Scientist: The target is a bacterial SnoaL-like polyketide cyclase: MKVSALELTQLFIEEAFNKGNLSALDKIIHPNYLYRSPGNEVKGIDELKAFISAFRHGFPDLSLKIDDQVFAEDKACTSFTLTGTHMEEFMGIPATNRQVNVHGIVMSRFQDNKILEDWEVLDELSLLQQLGVVPDLS

The starting binder is a nanobody, numbered sequentially along its chain: EVQLVESGGGLVQPGGSLRLSCVGSGRLDRGYQLGWYRQAPGQEPEFLARINGFGLAIYADSVKGRFTISRDLAKSTVYLQMDYLKPEDTAVYYCNARKLGSDDDAWGQGTQVTVSS

Here is the predicted structure of the unmutated complex.
């Protein structure tokens, strides 16, 4: 039975990111999973779980809102907004208690009814600037 | 491509500490993500920690709070400080360098860490 690209993307965002149900990833992430963004490459489900856990630990109220989606046969493109409050240590950054609101787009490719690849642009510079740990340019 | 050499492994008692080092043969600039993995006999490799080009680090739950990854770009070196070591931390530890956009990671040869009373 084939699970749709829509269902896989929604399970990934809602269960793993929004609810913190990282065990759900075992059913939807391909063994050869590769995530790529300008600042990060994540290979395999264990690294992916650690990556998501870092965000949820730093931002316990983390919320990803899907703003728009475009689907193709083996691909989906999802536009989203990430919000949260930096209440705990995040990737080595001590809590700032600042709120963040950043936009991202992820292109997912599917194989064997699982998410095989994610190409993401998350506005990581804006995130770090909103946390006050990277100076504004100029 | 870059070659990696780990050092700092050894025998340590439970509760003890070790610092692993990994030196790159070439320049490990901000285009690299640097990481540590381990493998115990008969088990799959385990991800431990990774630090990206901006200096942001992530950790596996099994070591968060006990292990700290850091880097020195001038020395092309990545470190893993391991505190409060347990017998289950016994493994061969590997460092890894991942250049963004590359299909192939660079891996060290590994260094043995043994935690035994």
């Amino acid at each position: 039975m084939k699970v749709s690209a829509l269902e896989l993307t929604q399970l990934f965002i809602e269960e793993a990111f929004n609810k913190g149900n990282l065990s759900a990833l075992d059913k939807i992430i391909h063994p050869n999973y590769l995530y790529r963004s300008p600042g990060n490459e994540v290979k395999g489900i264990d690294e992916l779980k650690a990556f998501i856990s870092a965000f949820r630990h730093g931002f316990p109220d983390l919320s990803l809102k899907i703003d728009d989606q475009v689907f193709a046969e083996d691909k989906a493109c999802t536009s989203f907004t990430l919000t949260g409050t930096h209440m705990e240590e995040f990737m080595g950054i001590p809590a700032t208690n600042r709120q963040v609101n950043v936009h991202g787009i992820v292109m997912s490719r599917f194989q064997d009814n699982k998410i095989l690849e994610d190409w993401e642009v998350l506005d990581e510079l804006s995130l770090l600037q909103q946390l006050g740990v990277v100076p504004d340019l100029s | 491509e870059v070659q990696l050499v780990e050092s700092g492994g050894g025998l340590v008692q439970p509760g003890g500490s070790l610092r692993l080092s990994c030196v790159g043969s070439g320049r490990l600039d901000r285009g690299y993500q640097l990481g540590w993995y381990r493998q115990a006999p008969g088990q799959e490799p385990e991800f431990l920690a990774r630090i990206n080009g901006f200096g942001l680090a992530i950790y596996a739950d099994s070591v968060k709070g006990r292990f700290t990854i850091s880097r020195d770009l001038a020395k092309s070196t990545v470190y893993l400080q391991m505190d409060y070591l347990k017998p289950e931390d016994t493994a061969v530890y590997y460092c890894n360098a991942r250049k963004l956009g590359s299909d192939d990671d660079a891996w060290g040869q590994g260094t043995q860490v043994t935690v035994s009373s």

Where does it sit?

Colleague: It covers the target's Gly39 to Lys43 stretch, the helix carrying Glu47, Ala50 and Phe51, and the loop around Met91. All structures and outcomes here are computed predictions, not assay measurements.

Scientist: What does p.Ala57Met/p.Ile58Trp do in CDR2?

Colleague: Predicted affinity is far lower. Binder Ala57 shares a backbone hydrogen bond with target Met91, while Ile58 rests against target Phe51 and Met91. The candidate has no reliable pose. Crowding is plausible, but either mutation could be responsible.

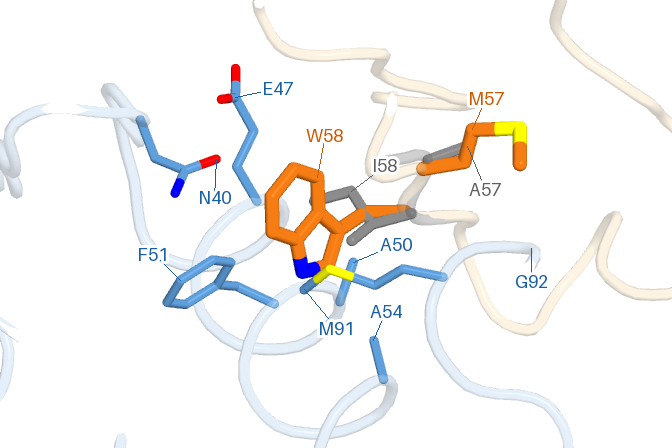
Mutations p.Ala57Met/p.Ile58Trp overlaid on the parent pose near target Phe51 and Met91, with old side chains gray, new ones orange and target residues blue. These views use one predicted model apiece and draw its polar contacts as dashes; the description keeps to bonds found in a majority of the models.

Scientist: And p.Gln33Phe/p.Asp103Thr?

Colleague: The pair is expected to hurt badly. Gln33 in CDR1 hydrogen-bonds to the backbone of target Glu41, and the backbone of Asp103 in CDR3 bonds to target Lys43. Phenylalanine cannot make glutamine's bond, though with two changes and no dependable pose, the cause is uncertain.

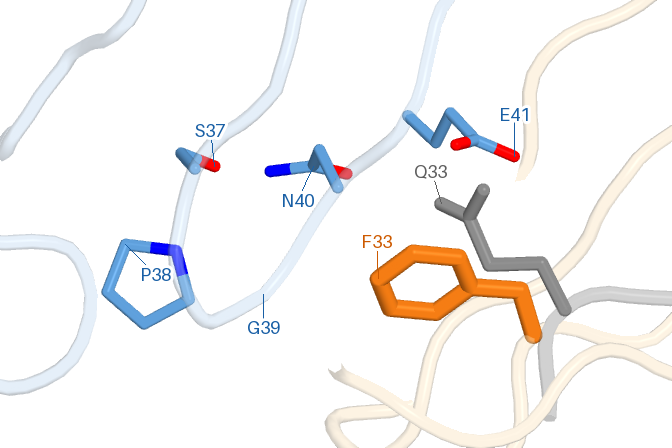
Mutation p.Gln33Phe beside target Asn40 and Glu41.

Scientist: How does p.Arg98Tyr fare in CDR3?

Colleague: Predicted affinity is much lower. Binder Arg98 forms a salt bridge with target Glu47 and a hydrogen bond to target Glu41's backbone. Tyrosine lacks the charge, which may be why no convincing pose emerges.

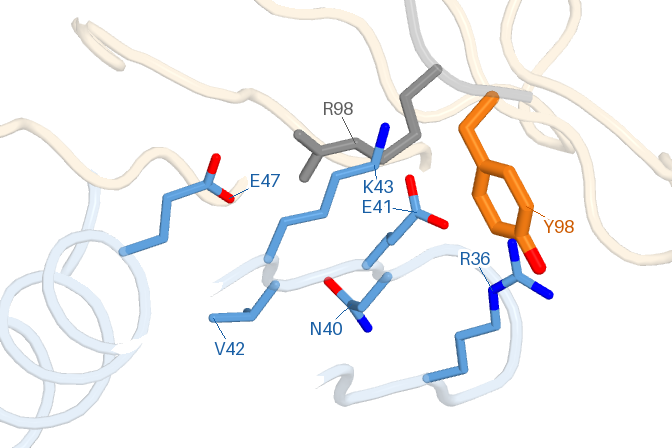
Mutation p.Arg98Tyr near target Glu41, Lys43 and Glu47.

Scientist: What about p.Gln33Glu?

Colleague: It is expected to hurt greatly, leaving the binder's placement uncertain. Glutamate keeps glutamine's shape, but presumably cannot donate the hydrogen bond to target Glu41's backbone, and it brings negative charge beside that acidic residue.

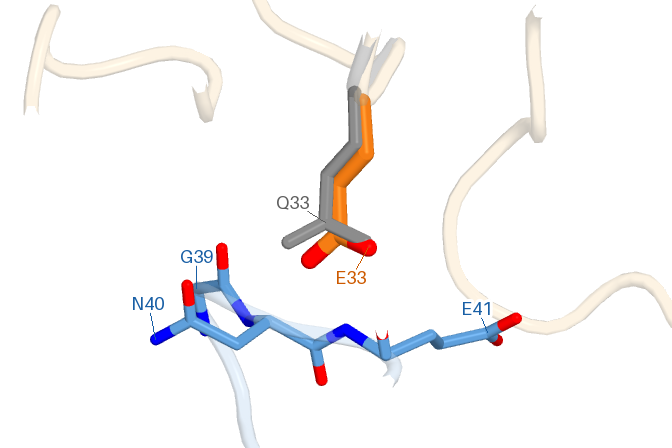
Mutation p.Gln33Glu overlaid on the parent pose by target Asn40 and Glu41.

Scientist: And combined, as p.Gln33Glu/p.Gly55Pro?

Colleague: Again, predicted affinity is far lower, with no trustworthy pose. Gly55 in CDR2 only grazes target Met91. Since the glutamate alone is so damaging, this says little about proline.

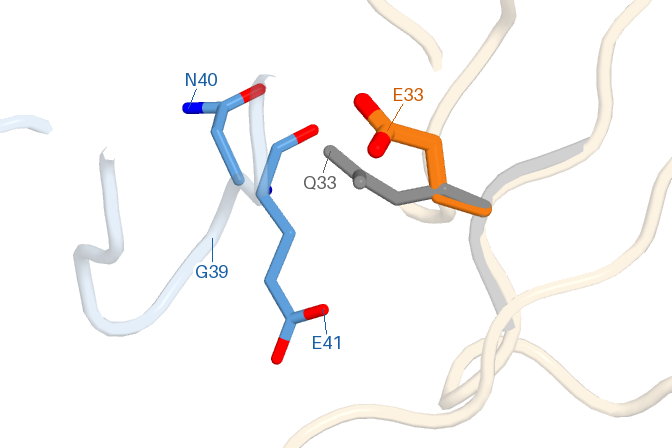
Mutation p.Gln33Glu overlaid on the parent pose near target Gly39, Asn40 and Glu41.

Scientist: What happens with p.Leu56Tyr in CDR2?

Colleague: It is expected to hurt severely. Binder Leu56 nestles against the hydrophobic target residues Met91, Ile93 and Leu128. A rigid ring with a hydroxyl may not fit there, though the pose is too uncertain to tell.

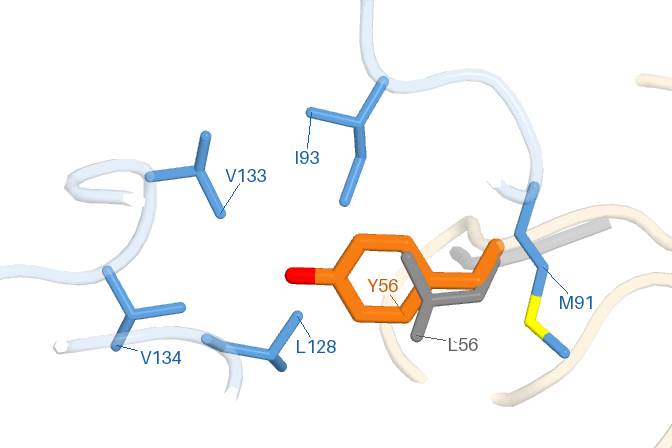
Mutation p.Leu56Tyr overlaid on the parent pose near target Met91, Ile93 and Leu128.

Scientist: How about p.Asn52His/p.Arg98Asp?

Colleague: Predicted affinity is much lower, and no pose is credible. Asn52 in CDR2 normally hydrogen-bonds to target Asn40. Aspartate at 98 would face target Glu47 with like charge, a likely problem, though histidine's share is unknown.

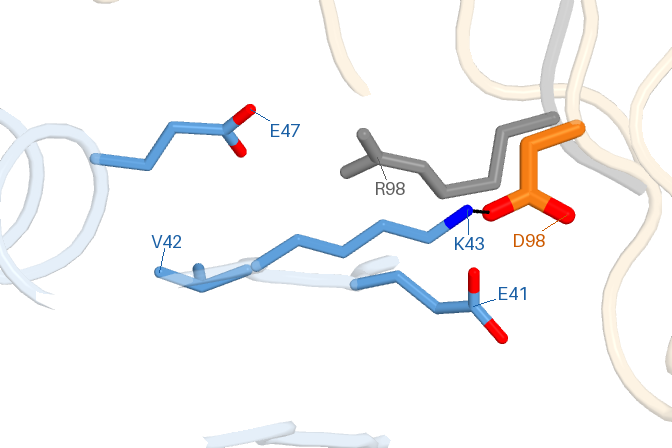
Mutation p.Arg98Asp near target Lys43 and Glu47.

Scientist: And p.Leu56Ile/p.Gly101Tyr?

Colleague: Together they are expected to hurt heavily, again without a reliable pose. Isoleucine changes the branching beside target Met91, while tyrosine adds bulk where the backbone of CDR3's Gly101 bonds to target Glu41. Either could disturb the fit.

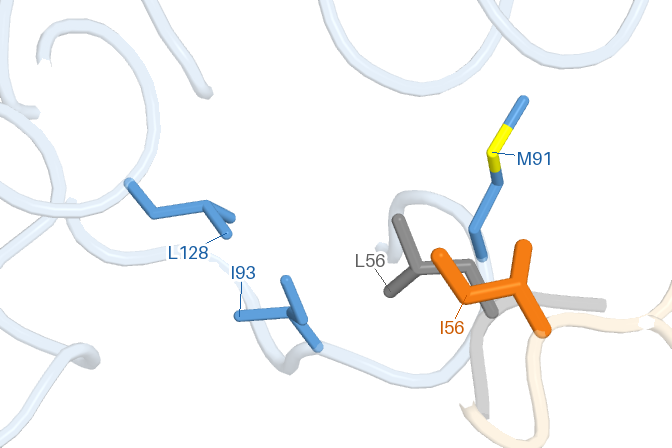
Mutation p.Leu56Ile beside target Met91, Ile93 and Leu128.

Scientist: What does p.Leu56Met do?

Colleague: Predicted affinity is higher, so this candidate becomes the parent sequence. Methionine still lies against target Met91, but leucine's contacts with target Ile93 and Leu128 disappear, as does binder Ala57's backbone bond. The contacts don't explain the gain; perhaps a flexible, unbranched chain settles more easily.

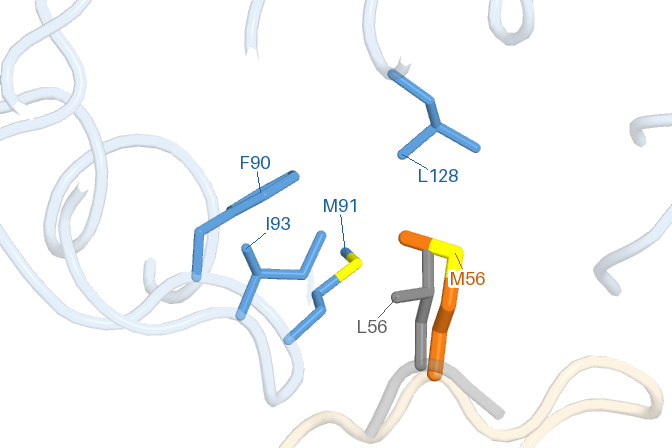
Mutation p.Leu56Met near target Phe90, Met91, Ile93 and Leu128.

Scientist: On that parent sequence, what about p.Gln33Tyr?

Colleague: It is expected to hurt sharply, and the model cannot place the binder with confidence. Like phenylalanine and glutamate, tyrosine lacks glutamine's amide, which suggests that this group suits the backbone of target Glu41.

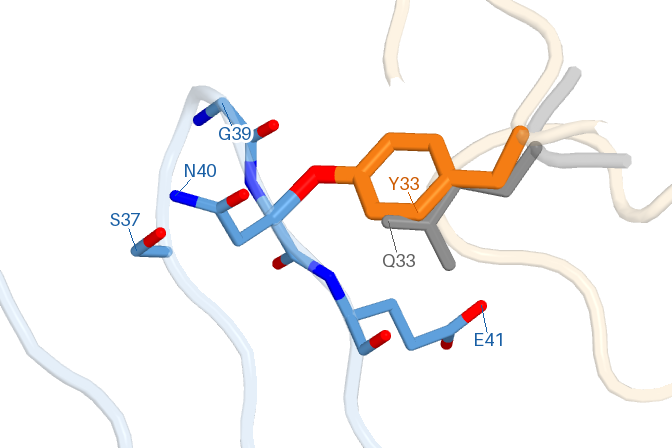
Mutation p.Gln33Tyr beside target Asn40 and Glu41.

Scientist: And p.Arg98Met?

Colleague: Predicted affinity is far lower. Methionine touches target Glu41 and Lys43, and binder Asp103 gains a salt bridge with target Arg36. But arginine's bonds to target Glu47 and the Glu41 backbone are gone. They apparently outweigh any repulsion between arginine and target Lys43.

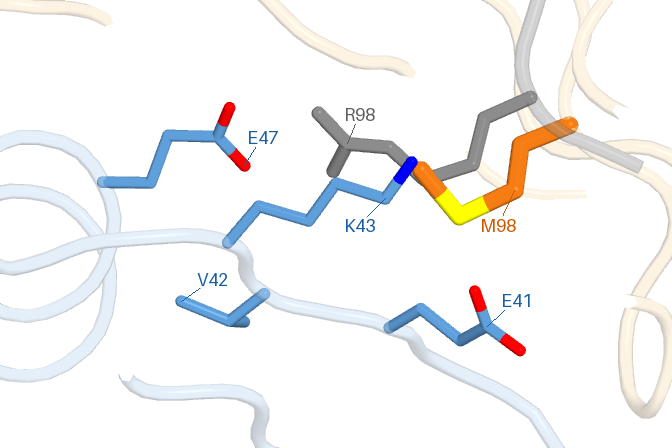
Mutation p.Arg98Met near target Glu41, Lys43 and Glu47.

Scientist: How does p.Phe54Arg/p.Ala57Thr fare in CDR2?

Colleague: The pair is expected to help, and both join the parent sequence. Binder Phe54 has no consistent contact, whereas arginine forms a salt bridge with target Glu124. With threonine at 57, the backbone bond to target Met91 returns. Either or both could account for the gain.

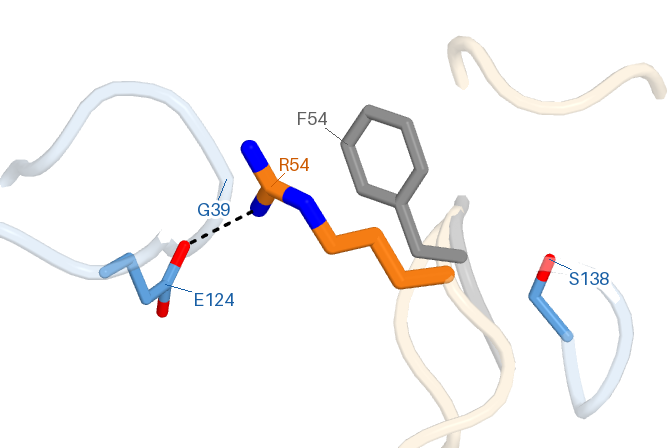
Mutation p.Phe54Arg near target Gly39 and Glu124.

Scientist: What about p.Arg50Tyr/p.Ile58Val, also in CDR2?

Colleague: Predicted affinity is higher, and both are carried forward. Position 50 trades a salt bridge with target Glu47 for packing and a hydrogen bond at target Asn40. Valine keeps isoleucine's contacts with target Phe51 and Met91, and adds Ala50. Binder Gly53 and Ser102 gain backbone bonds to target Gly39 and Arg36 respectively, while binder Arg98 and Gly101 lose their hydrogen bonds to target Glu41. Neither mutation can be credited alone.

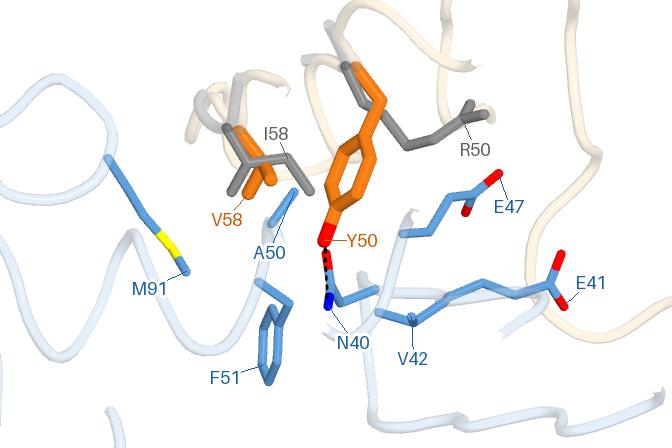
Mutations p.Arg50Tyr/p.Ile58Val near target Asn40, Glu47, Ala50, Phe51 and Met91.

Scientist: And p.Gly53Thr, in the same loop?

Colleague: Predicted affinity is essentially unchanged, so the parent sequence stays. Threonine keeps the backbone bond to target Gly39 and adds packing and another hydrogen bond there. Binder Arg98 and Gly101 regain their bonds to target Glu41, but Ser102 loses its bond to target Arg36, and Gln33 and Asn52 lose some packing. These shifts may cancel out.

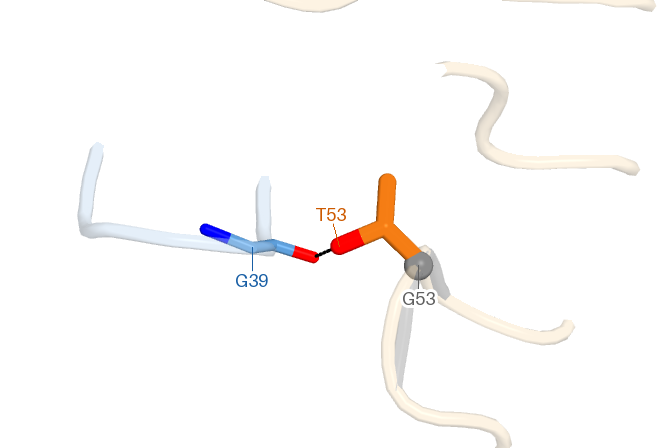
Mutation p.Gly53Thr beside target Gly39.

Scientist: What happens with p.Tyr59Pro/p.Arg98Leu?

Colleague: This candidate is expected to hurt. Position 59 in CDR2 only brushes target Ala50 either way. Leucine touches target Glu41 but gives up the salt bridge to target Glu47, a likely cost. CDR2 also shifts, gaining some packing but losing backbone bonds to target Pro38 and Met91, so proline may contribute.

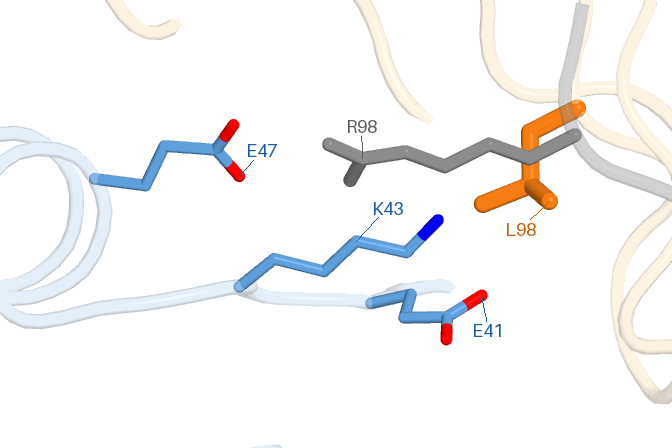
Mutation p.Arg98Leu near target Glu41, Lys43 and Glu47.

Scientist: How about p.Tyr50Arg/p.Arg54Phe?

Colleague: With these two starting residues restored, predicted affinity is lower. Arginine at 50 loses tyrosine's hold on target Asn40 without recovering the bridge to target Glu47. Phenylalanine at 54 loses the salt bridge to target Glu124 and a hydrogen bond to target Pro38's backbone. This suggests that at least one of binder Tyr50 and Arg54 matters.

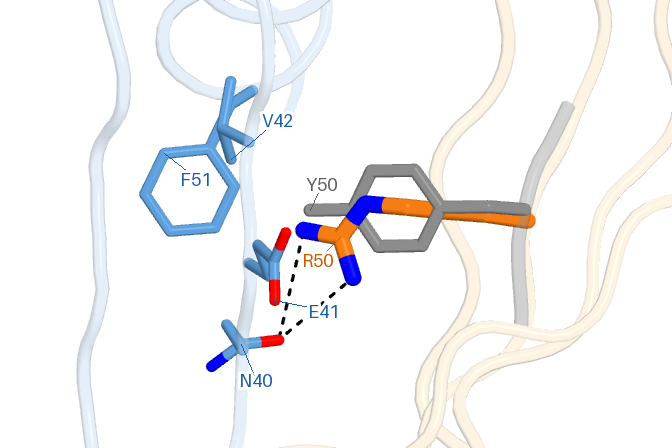
Mutation p.Tyr50Arg near target Asn40, Glu41, Val42 and Phe51.

Scientist: Which design is best overall?

Colleague: The one carrying p.Arg50Tyr/p.Phe54Arg/p.Leu56Met/p.Ala57Thr/p.Ile58Val, all in CDR2. Its predicted affinity is far higher than the starting binder's, and its interface is modelled with confidence. Its sequence is: EVQLVESGGGLVQPGGSLRLSCVGSGRLDRGYQLGWYRQAPGQEPEFLAYINGRGMTVYADSVKGRFTISRDLAKSTVYLQMDYLKPEDTAVYYCNARKLGSDDDAWGQGTQVTVSS

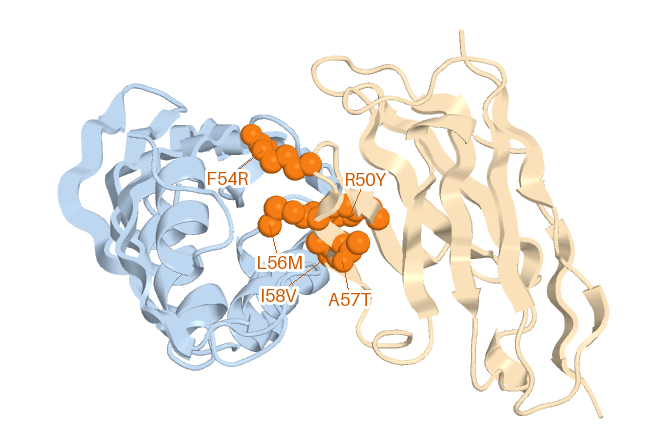
The final complex, with the target pale blue, the binder pale orange and the changed side chains as orange spheres.

Scientist: So what does this target want from a binder?

Colleague: The predictions favor positive charge facing its acidic residues: binder Arg98 at target Glu47 and, less certainly, Arg54 at target Glu124. Binder Lys64 also pairs with target Glu89, while Asp103 and Asp105 meet target Arg36 and Lys43.

Along target Gly39 to Glu41, they favor hydrogen-bonding partners, notably binder Gln33, along with Tyr50 and Asn52. Around target Phe51 and Met91, they favor modest hydrophobic side chains, binder Met56 and Val58, with Thr57's backbone bonded between them. The framework's Tyr37 and Phe47 rest against the target helix.

They argue against replacing binder Gln33 or Arg98, against tyrosine at 56, and tentatively against enlarging 57 and 58 together. Extra contacts alone do not guarantee higher predicted affinity.